Designing a minibinder against ribosomal protein uL24

The target is the bacterial large ribosomal subunit protein uL24.

Target sequence: MMKSKIKKKDTVLVISGRDKGKKAEILKVYPETGRALVSKINVCTKHVKPTQAEPGGRRDKEMPINLAKLMLVCPKCEVAIRPKIDRLATGEKVRVCRKCSEVIL

Starting minibinder: SMSEEEFVKLIIELAEEAERKGEKDPKDYIFNEAIKYSDDYAPVIKDDENIEKILKLYKKEGLEKAAEYFKKLVKEVREAQ

Backbone model:
């Protein structure tokens, strides 16, 4: 099981694969499988069967992507960085940008 | 393009360069410089622990063992994708 420093609502850079070079927002993290949904990244067409509540057809949908392919983008520096983990006086673990030393919430 | 063994040699060279330059964050230096040559292995070396283990194995057991370890890491990351 991979432990990740990436959280929902983080901006990330895709560093590998077909979407390499794109920045986007994390929609959801799947910690058990080490994957995430990222807005407009890893989009695949799915065939959705019609129901009484919803017409079917072809739909574009983000599919989970391996967290290893993503790097956190520091909101202050606006570049991809490898965060440090530090602890506040409260004992709470926080992510810190290696470039600007700011806490990343 | 760059083989696993070639990339491990690069990591080692960059580690030595970081030491010579007195870099305060040597692993970050290694990562940022290495991906300029090849970013194919970025998913593996973005983890500080992986860089640490590669360098430790090199010092203790030499290039061949460090390269074997790196090949294993690359395989694991690629299989998880």
């Amino acid at each position: 099981m991979m432990k990740s420093k990436i959280k929902k609502k983080d901006t990330v850079l895709v560093i590998s694969g077909r979407d390499k070079g794109k920045k986007a927002e994390i929609l959801k993290v799947y910690p058990e499988t080490g994957r995430a949904l990222v807005s407009k990244i890893n989009v695949c067409t799915k065939h959705v069967k019609p129901t009484q509540a919803e017409p079917g057809g072809r739909r574009d949908k983000e599919m989970p992507i391996n967290l290893a392919k993503l790097m956190l983008v520091c909101p202050k520096c606006e570049v991809a960085i490898r965060p440090k983990i530090d602890r506040l006086a409260t004992g709470e673990k926080v992510r810190v940008c290696r470039k600007c030393s700011e806490v990343i919430l | 393009s760059m083989s696993e063994e070639e990339f491990v040699k690069l990591i080692i060279e960059l580690a030595e360069e970081a030491e010579r330059k007195g870099e305060k964050d040597p692993k970050d230096y290694i990562f940022n410089e290495a991906i300029k040559y090849s970013d194919d292995y970025a998913p593996v070396i973005k983890d500080d622990e992986n860089i640490e283990k590669i360098l430790k194995l090199y010092k203790k057991e030499g290039l061949e063992k460090a390269a074997e370890y790196f090949k294993k890491l690359v395989k694991e990351v690629r299989e998880a994708q």

All structures and binding outcomes here are computer predictions, not measurements.

The first mutant is D48Y. In the starting design, which is our incumbent, D48 sits in helix 4 and forms salt bridges with the target's R82 and R98. With D48Y in place, predicted binding falls sharply. The mutant has no reliable pose on the target, so we cannot say what the tyrosine touches. The likely cost is the loss of a negative charge that pairs with both arginines.

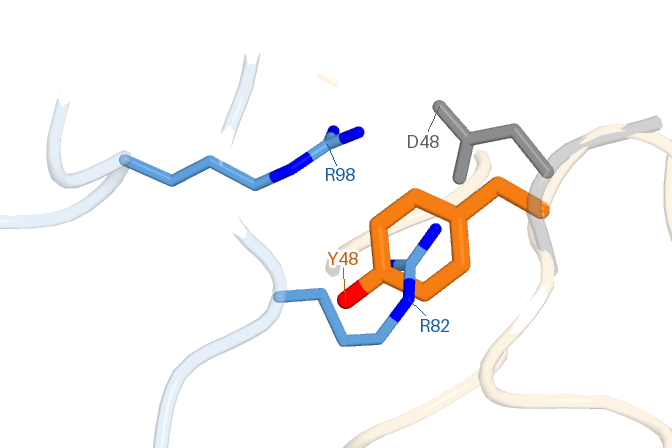
D48Y laid onto the incumbent's pose, with the old side chain in gray, the new one in orange and target residues R82 and R98 in blue. Only one of the repeated predictions is pictured each time, with dashes for its possible hydrogen bonds; the description keeps to bonds found in a majority of the models.

D28S changes a helix 2 aspartate that pairs with the target's R82 and rests against its R98. Binding is expected to decrease greatly relative to the incumbent, and the binder's placement becomes uncertain. Serine can form hydrogen bonds, but being short and uncharged, it is probably a poor stand-in for a carboxylate beside these arginines.

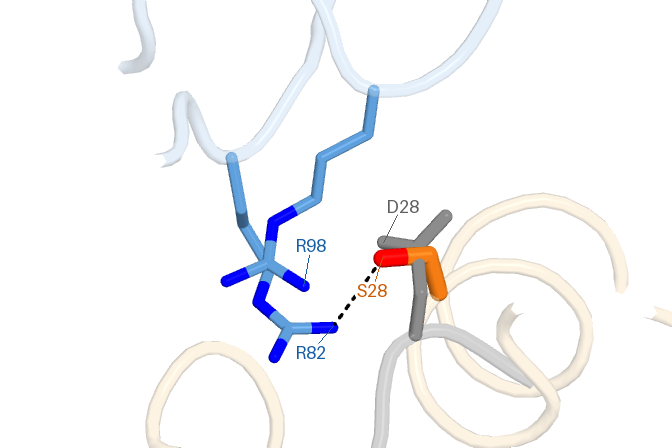
D28S with target residues R82 and R98.

D39Y, in helix 3, replaces an aspartate that forms a salt bridge with the target's K20. Engineered into the incumbent, this substitution is predicted to loosen binding. No dependable complex emerges, but a reasonable inference is that the aromatic ring does not make up for the lost charge pair.

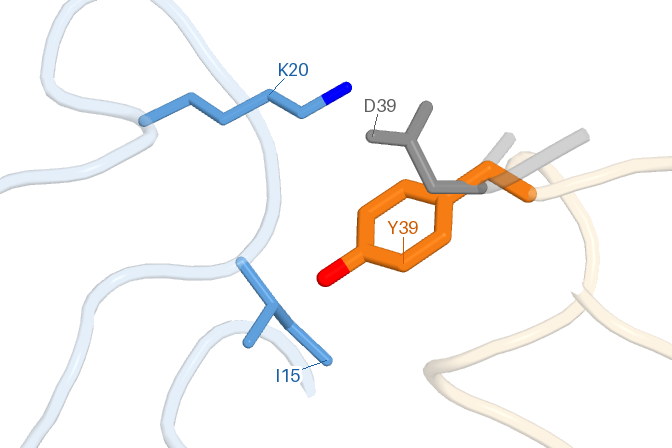
D39Y with target residues I15 and K20.

F31R alters a helix 2 phenylalanine that lies against the target's M71 and R82. This mutant's engagement with the target is expected to fade badly, and its contacts cannot be read with confidence. A flat, nonpolar ring suits methionine and the side of an arginine. The substitution probably gives up that packing while bringing a positive charge close to another.

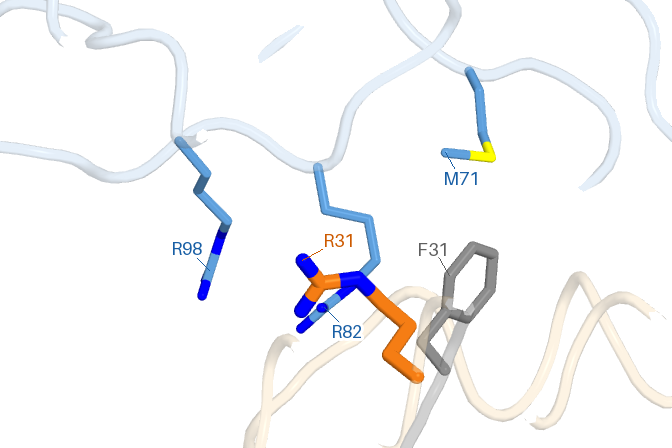
F31R laid onto the incumbent's pose, with target residues M71, R82 and R98.

K27R, also in helix 2, changes a lysine that only grazes the target's R82. Relative to the incumbent, it is predicted to be roughly neutral for binding. The arginine makes the same marginal contact, which suggests that neither side chain contributes much to the interface. The incumbent keeps its lysine.

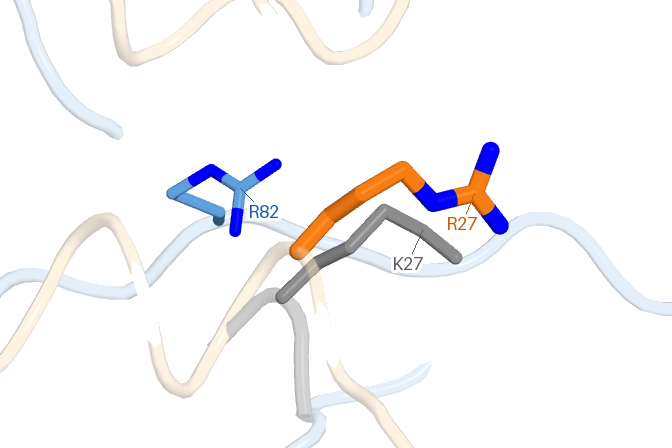
K27R with target residue R82.

K46P falls in helix 3. The lysine hydrogen bonds to the target's backbone at L67 and L70, leans on its A68 and R82, and uses its own backbone to hydrogen bond with that arginine. The prediction for K46P is that binding is far down, with no well-defined pose. Proline has no side-chain hydrogen bond donor and tends to disrupt helices, so both the contacts and the local shape may suffer.

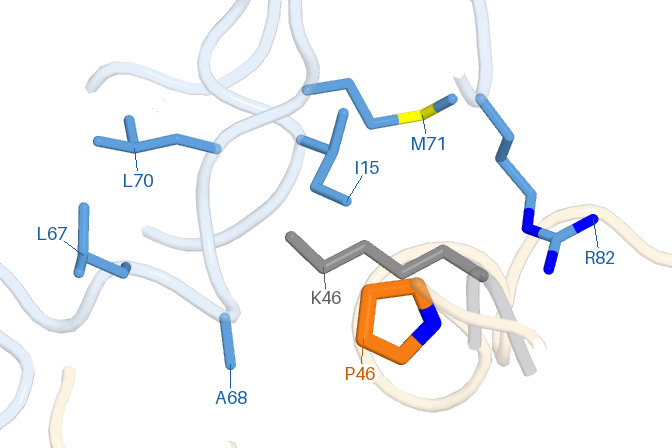
K46P with target residues I15, L67, A68, L70, M71 and R82.

D25K reverses the charge of a binder loop residue that forms a salt bridge with the target's R98. With D25K in place, computed binding drops steeply. The binder can no longer be placed reliably, plausibly because attraction to the arginine has become repulsion.

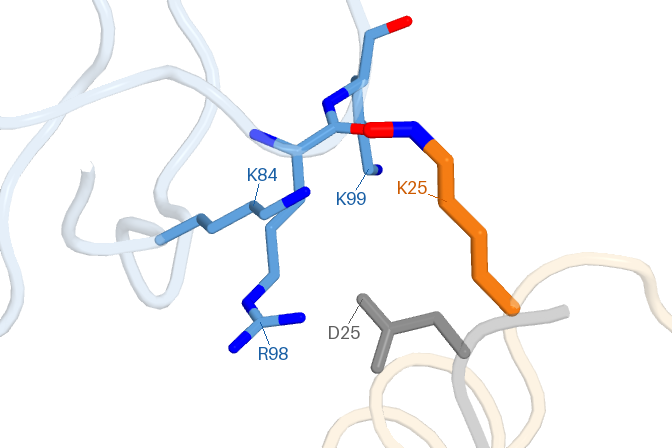
D25K with target residues K84, R98 and K99.

K27Y puts an aromatic ring in place of the helix 2 lysine that brushes the target's R82. Binding is expected to stay about level with the incumbent. The tyrosine also scarcely reaches that arginine, and the binder's K46 stops packing against it, at little apparent cost. A positive charge seems unnecessary at position 27, but the tyrosine brings no clear gain and is not kept.

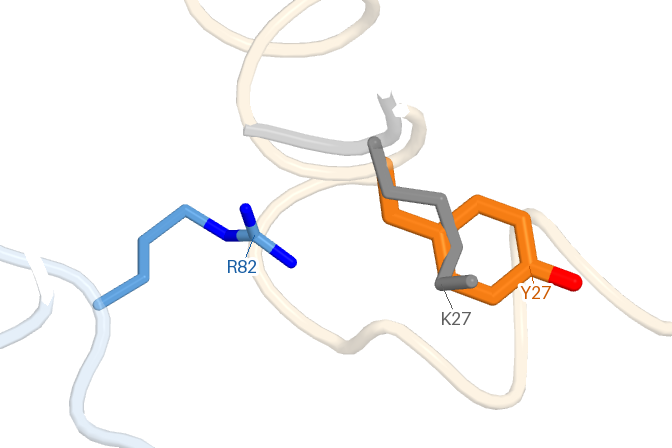
K27Y with target residue R82.

D39M swaps the helix 3 partner of the target's K20 for a flexible, nonpolar side chain. Built into the incumbent, it loosens predicted binding considerably and leaves no trustworthy pose. Methionine and tyrosine differ in shape, yet both do worse than aspartate here, which points to the missing carboxylate as a shared cause.

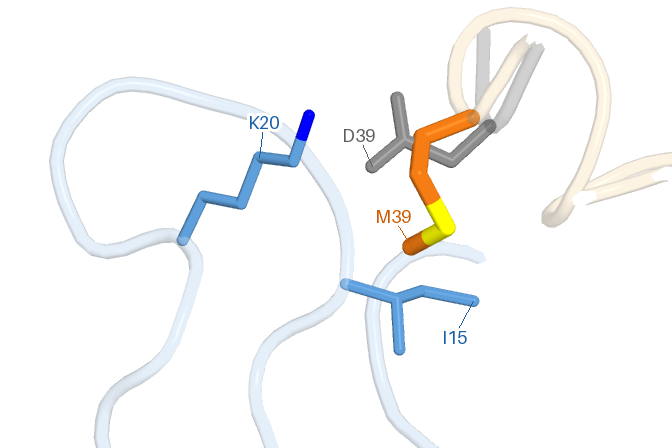
D39M with target residues I15 and K20.

K46Q puts a neutral amide in place of the helix 3 lysine that hydrogen bonds to the target's backbone at L67 and L70 and contacts its A68 and R82. The mutant's engagement with the target is predicted to intensify. Glutamine hydrogen bonds to the target's backbone at A68 and L70, lies against its M71 and R82, and retains the bond from its own backbone to that arginine. Elsewhere, the backbone of the binder's A80 loses a hydrogen bond to the target's N66.

An amide can both donate and accept hydrogen bonds, so it suits exposed backbone, and it probably also helps to remove a positive charge from beside the target's R82. K46Q is carried forward, and this mutant becomes the incumbent.

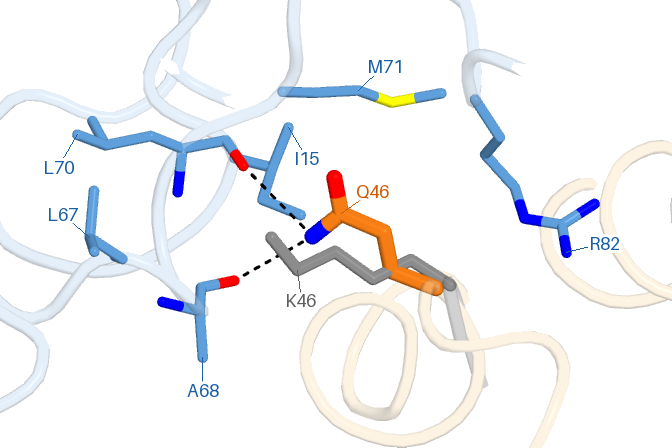
K46Q with target residues I15, L67, A68, L70, M71 and R82.

P43S changes a helix 3 proline that, in the new incumbent, sits against the target's I15 and A68. The substitution is predicted to be beneficial for binding. Serine itself keeps only the contact with A68, but new contacts appear elsewhere. The binder's D28 adds a salt bridge to the target's R98, its I35 settles against the target's I15, and its D39 hydrogen bonds to the target's S16.

Removing the rigid proline ring may let helices 2 and 3 seat more closely, so that the benefit comes through other residues. The incumbent is now K46Q+P43S.

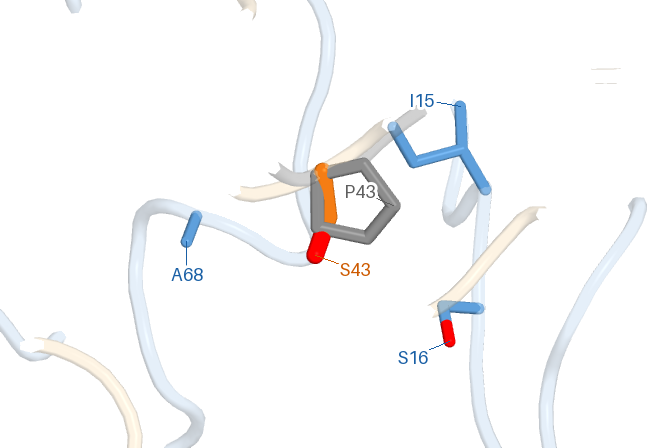
P43S with target residues I15, S16 and A68.

Q81E adds a negative charge to the binder's C-terminal residue, which at this stage only skims the target's E32 and T33. The call for Q81E is that predicted binding is down by a wide margin. The glutamate rests against the target's K69 and forms a salt bridge with it, while its backbone hydrogen bonds to the target's R35. The backbone of the binder's A80 gains bonds to the target's R35 and N66, and the binder's S43 gains one to the target's backbone at A68.

However, the contacts that the binder's D28, I35 and D39 gained with P43S all disappear. Fastening the tail may pull the binder out of a better seat, so a new salt bridge must be weighed against what changes elsewhere. The incumbent retains Q81.

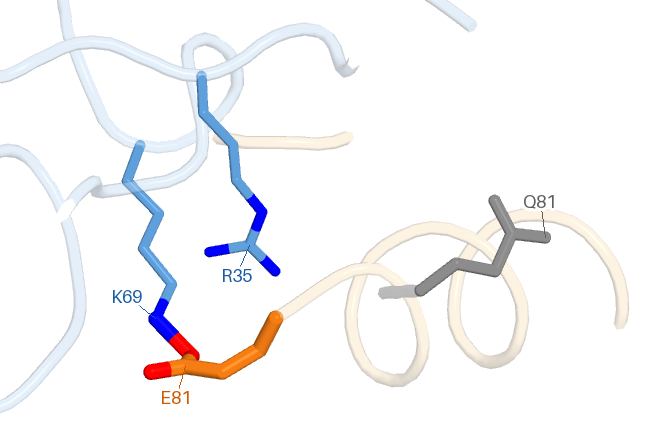
Q81E with target residues R35 and K69, the old binder laid onto the new pose.

D39E lengthens the helix 3 aspartate by one methylene group. In the incumbent, this residue nestles against the target's S16 and K20, with a hydrogen bond to the first and a salt bridge to the second. With D39E in place, modelled binding falls a long way. Glutamate keeps its packing and salt bridge with the lysine but loses the serine, which bonds to the binder's D40 instead. Charge alone appears insufficient here, and aspartate's shorter reach probably lets it serve both partners.

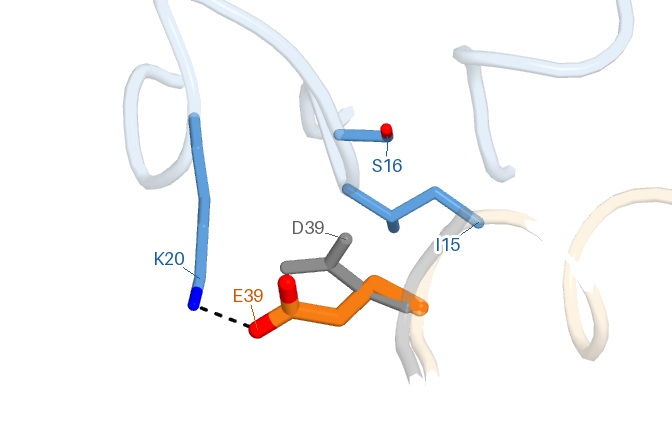
D39E with target residues I15, S16 and K20.

D28R replaces the helix 2 aspartate that now forms salt bridges with both R82 and R98 of the target. Binding is expected to decrease drastically relative to the incumbent, and no convincing pose is found. A bulky positive side chain probably repels both arginines. Taken with D28S, this suggests that the position needs its negative charge.

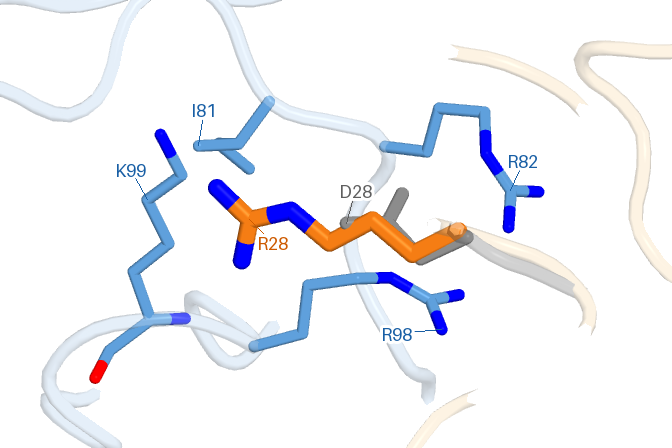
D28R laid onto the incumbent's pose, with target residues I81, R82, R98 and K99.

Q46D changes the helix 3 glutamine, which now touches the target's I15, hydrogen bonds to the target's backbone at A68 and L70, and bonds through its own backbone to the target's R82. Introduced into the incumbent, the substitution is predicted to loosen binding severely. The new contacts are uncertain, but aspartate is shorter and cannot donate hydrogen bonds to backbone carbonyls. Lysine and glutamine both offer reach and a donor, which may explain why they fare better than aspartate or proline.

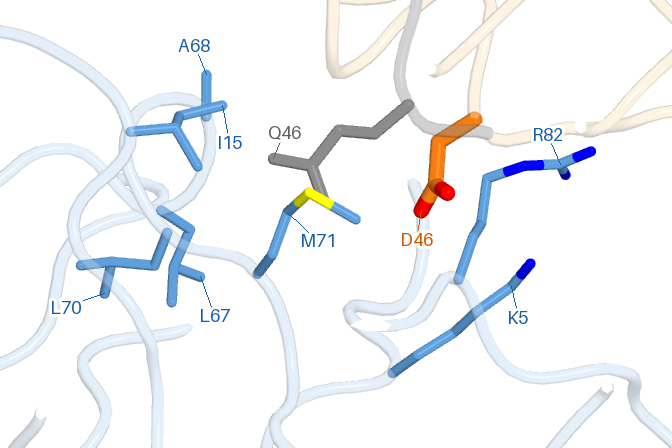
Q46D with target residues K5, I15, L67, A68, L70, M71 and R82.

D48A trims to a methyl group the helix 4 side chain that pairs with the target's R82 and R98. The mutant's predicted engagement with the target fades sharply, leaving no settled pose. Since small alanine and large tyrosine both do so poorly, the lost salt bridges are a likelier explanation than crowding.

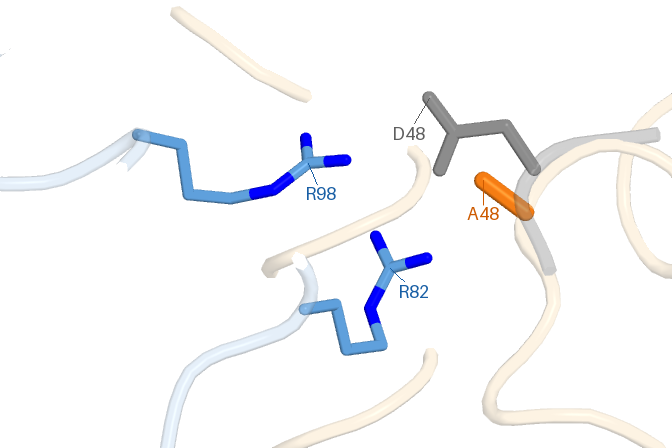
D48A laid onto the incumbent's pose, with target residues R82 and R98.

F31T places a small, polar residue where the helix 2 ring covers the target's M71 and R82. Relative to the incumbent, it is expected to be highly detrimental to binding, and the complex cannot be modelled with confidence. Unlike arginine, threonine adds no charge, so losing the broad nonpolar surface may be enough to explain both results.

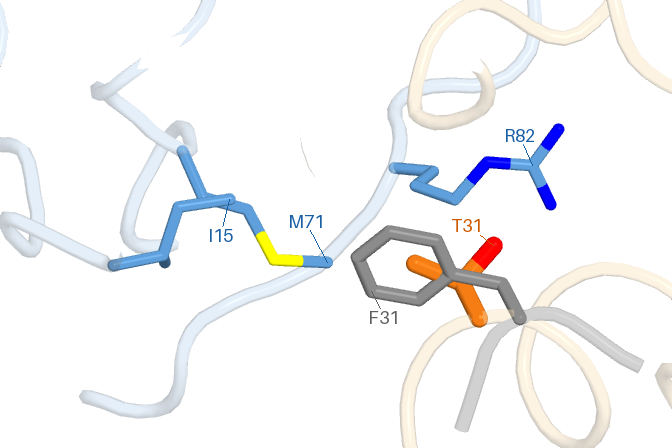
F31T with target residues I15, M71 and R82.

K27L replaces the helix 2 lysine, whose backbone now hydrogen bonds to the target's R82. For K27L, computed binding is down heavily. Leucine lacks that bond and makes only glancing contact with the target's R82 and R98. The binder's I35 also loses the target's I15, and its D39 loses the target's S16. At the tail, the binder's A80 gains a backbone hydrogen bond to the target's N66, and its Q81 comes to rest on the target's K69.

As with Q81E, the pattern suggests a shift of the whole binder, though the contacts do not explain why leucine would cause one. The neutral results for arginine and tyrosine come from the starting design, which lacks this backbone bond, so tolerance at a position may depend on the rest of the design. K27L is not kept.

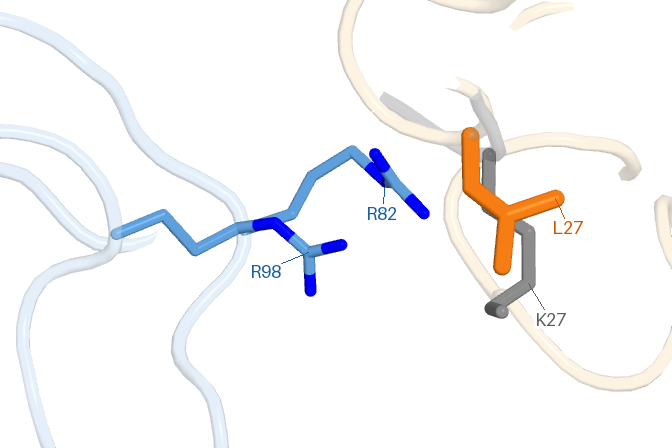
K27L with target residues R82 and R98.

The best design overall is K46Q+P43S, which has a confidently modelled interface and is predicted to bind far better than the starting design.

Final sequence: SMSEEEFVKLIIELAEEAERKGEKDPKDYIFNEAIKYSDDYASVIQDDENIEKILKLYKKEGLEKAAEYFKKLVKEVREAQ

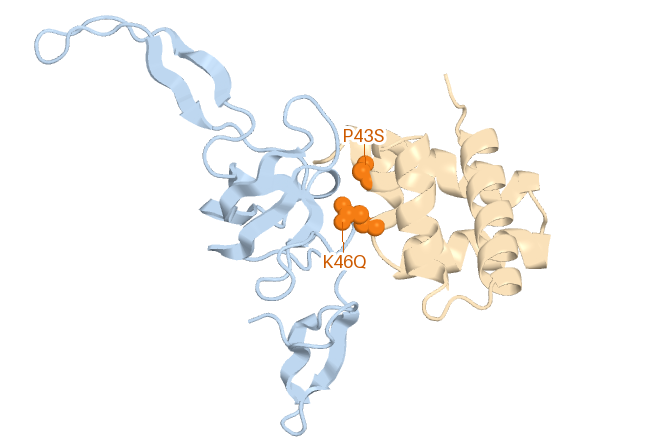
The whole final complex, with the target in pale blue, the binder in pale orange and the side chains changed by K46Q+P43S as orange spheres.

The predictions favor a binder that meets this target's positive charges with well-placed aspartates. The binder's D28 and D48 pair with the target's R82 and R98, and its D25 joins them at R98. Binder position 39 favors aspartate even over glutamate, apparently to reach both S16 and K20 of the target. Nonpolar packing comes from the binder's F31, whose ring lies on the target's M71 and R82. The binder's I35 also meets the target's I15, and its D47 meets the target's M2 and K5, although no mutant tests either position.

Along the target's backbone at A68 and L70, the predictions favor a long, neutral hydrogen bond donor, glutamine, at binder position 46, with serine preferred to proline at nearby position 43. They argue against neutralizing or reversing the tested aspartates, trading the ring at 31 for a polar or charged side chain, and putting proline or aspartate at 46. They also disfavor leucine at 27 and glutamate at 81, both of which gain contacts at the binder's tail while giving up others at the target's I15 and S16.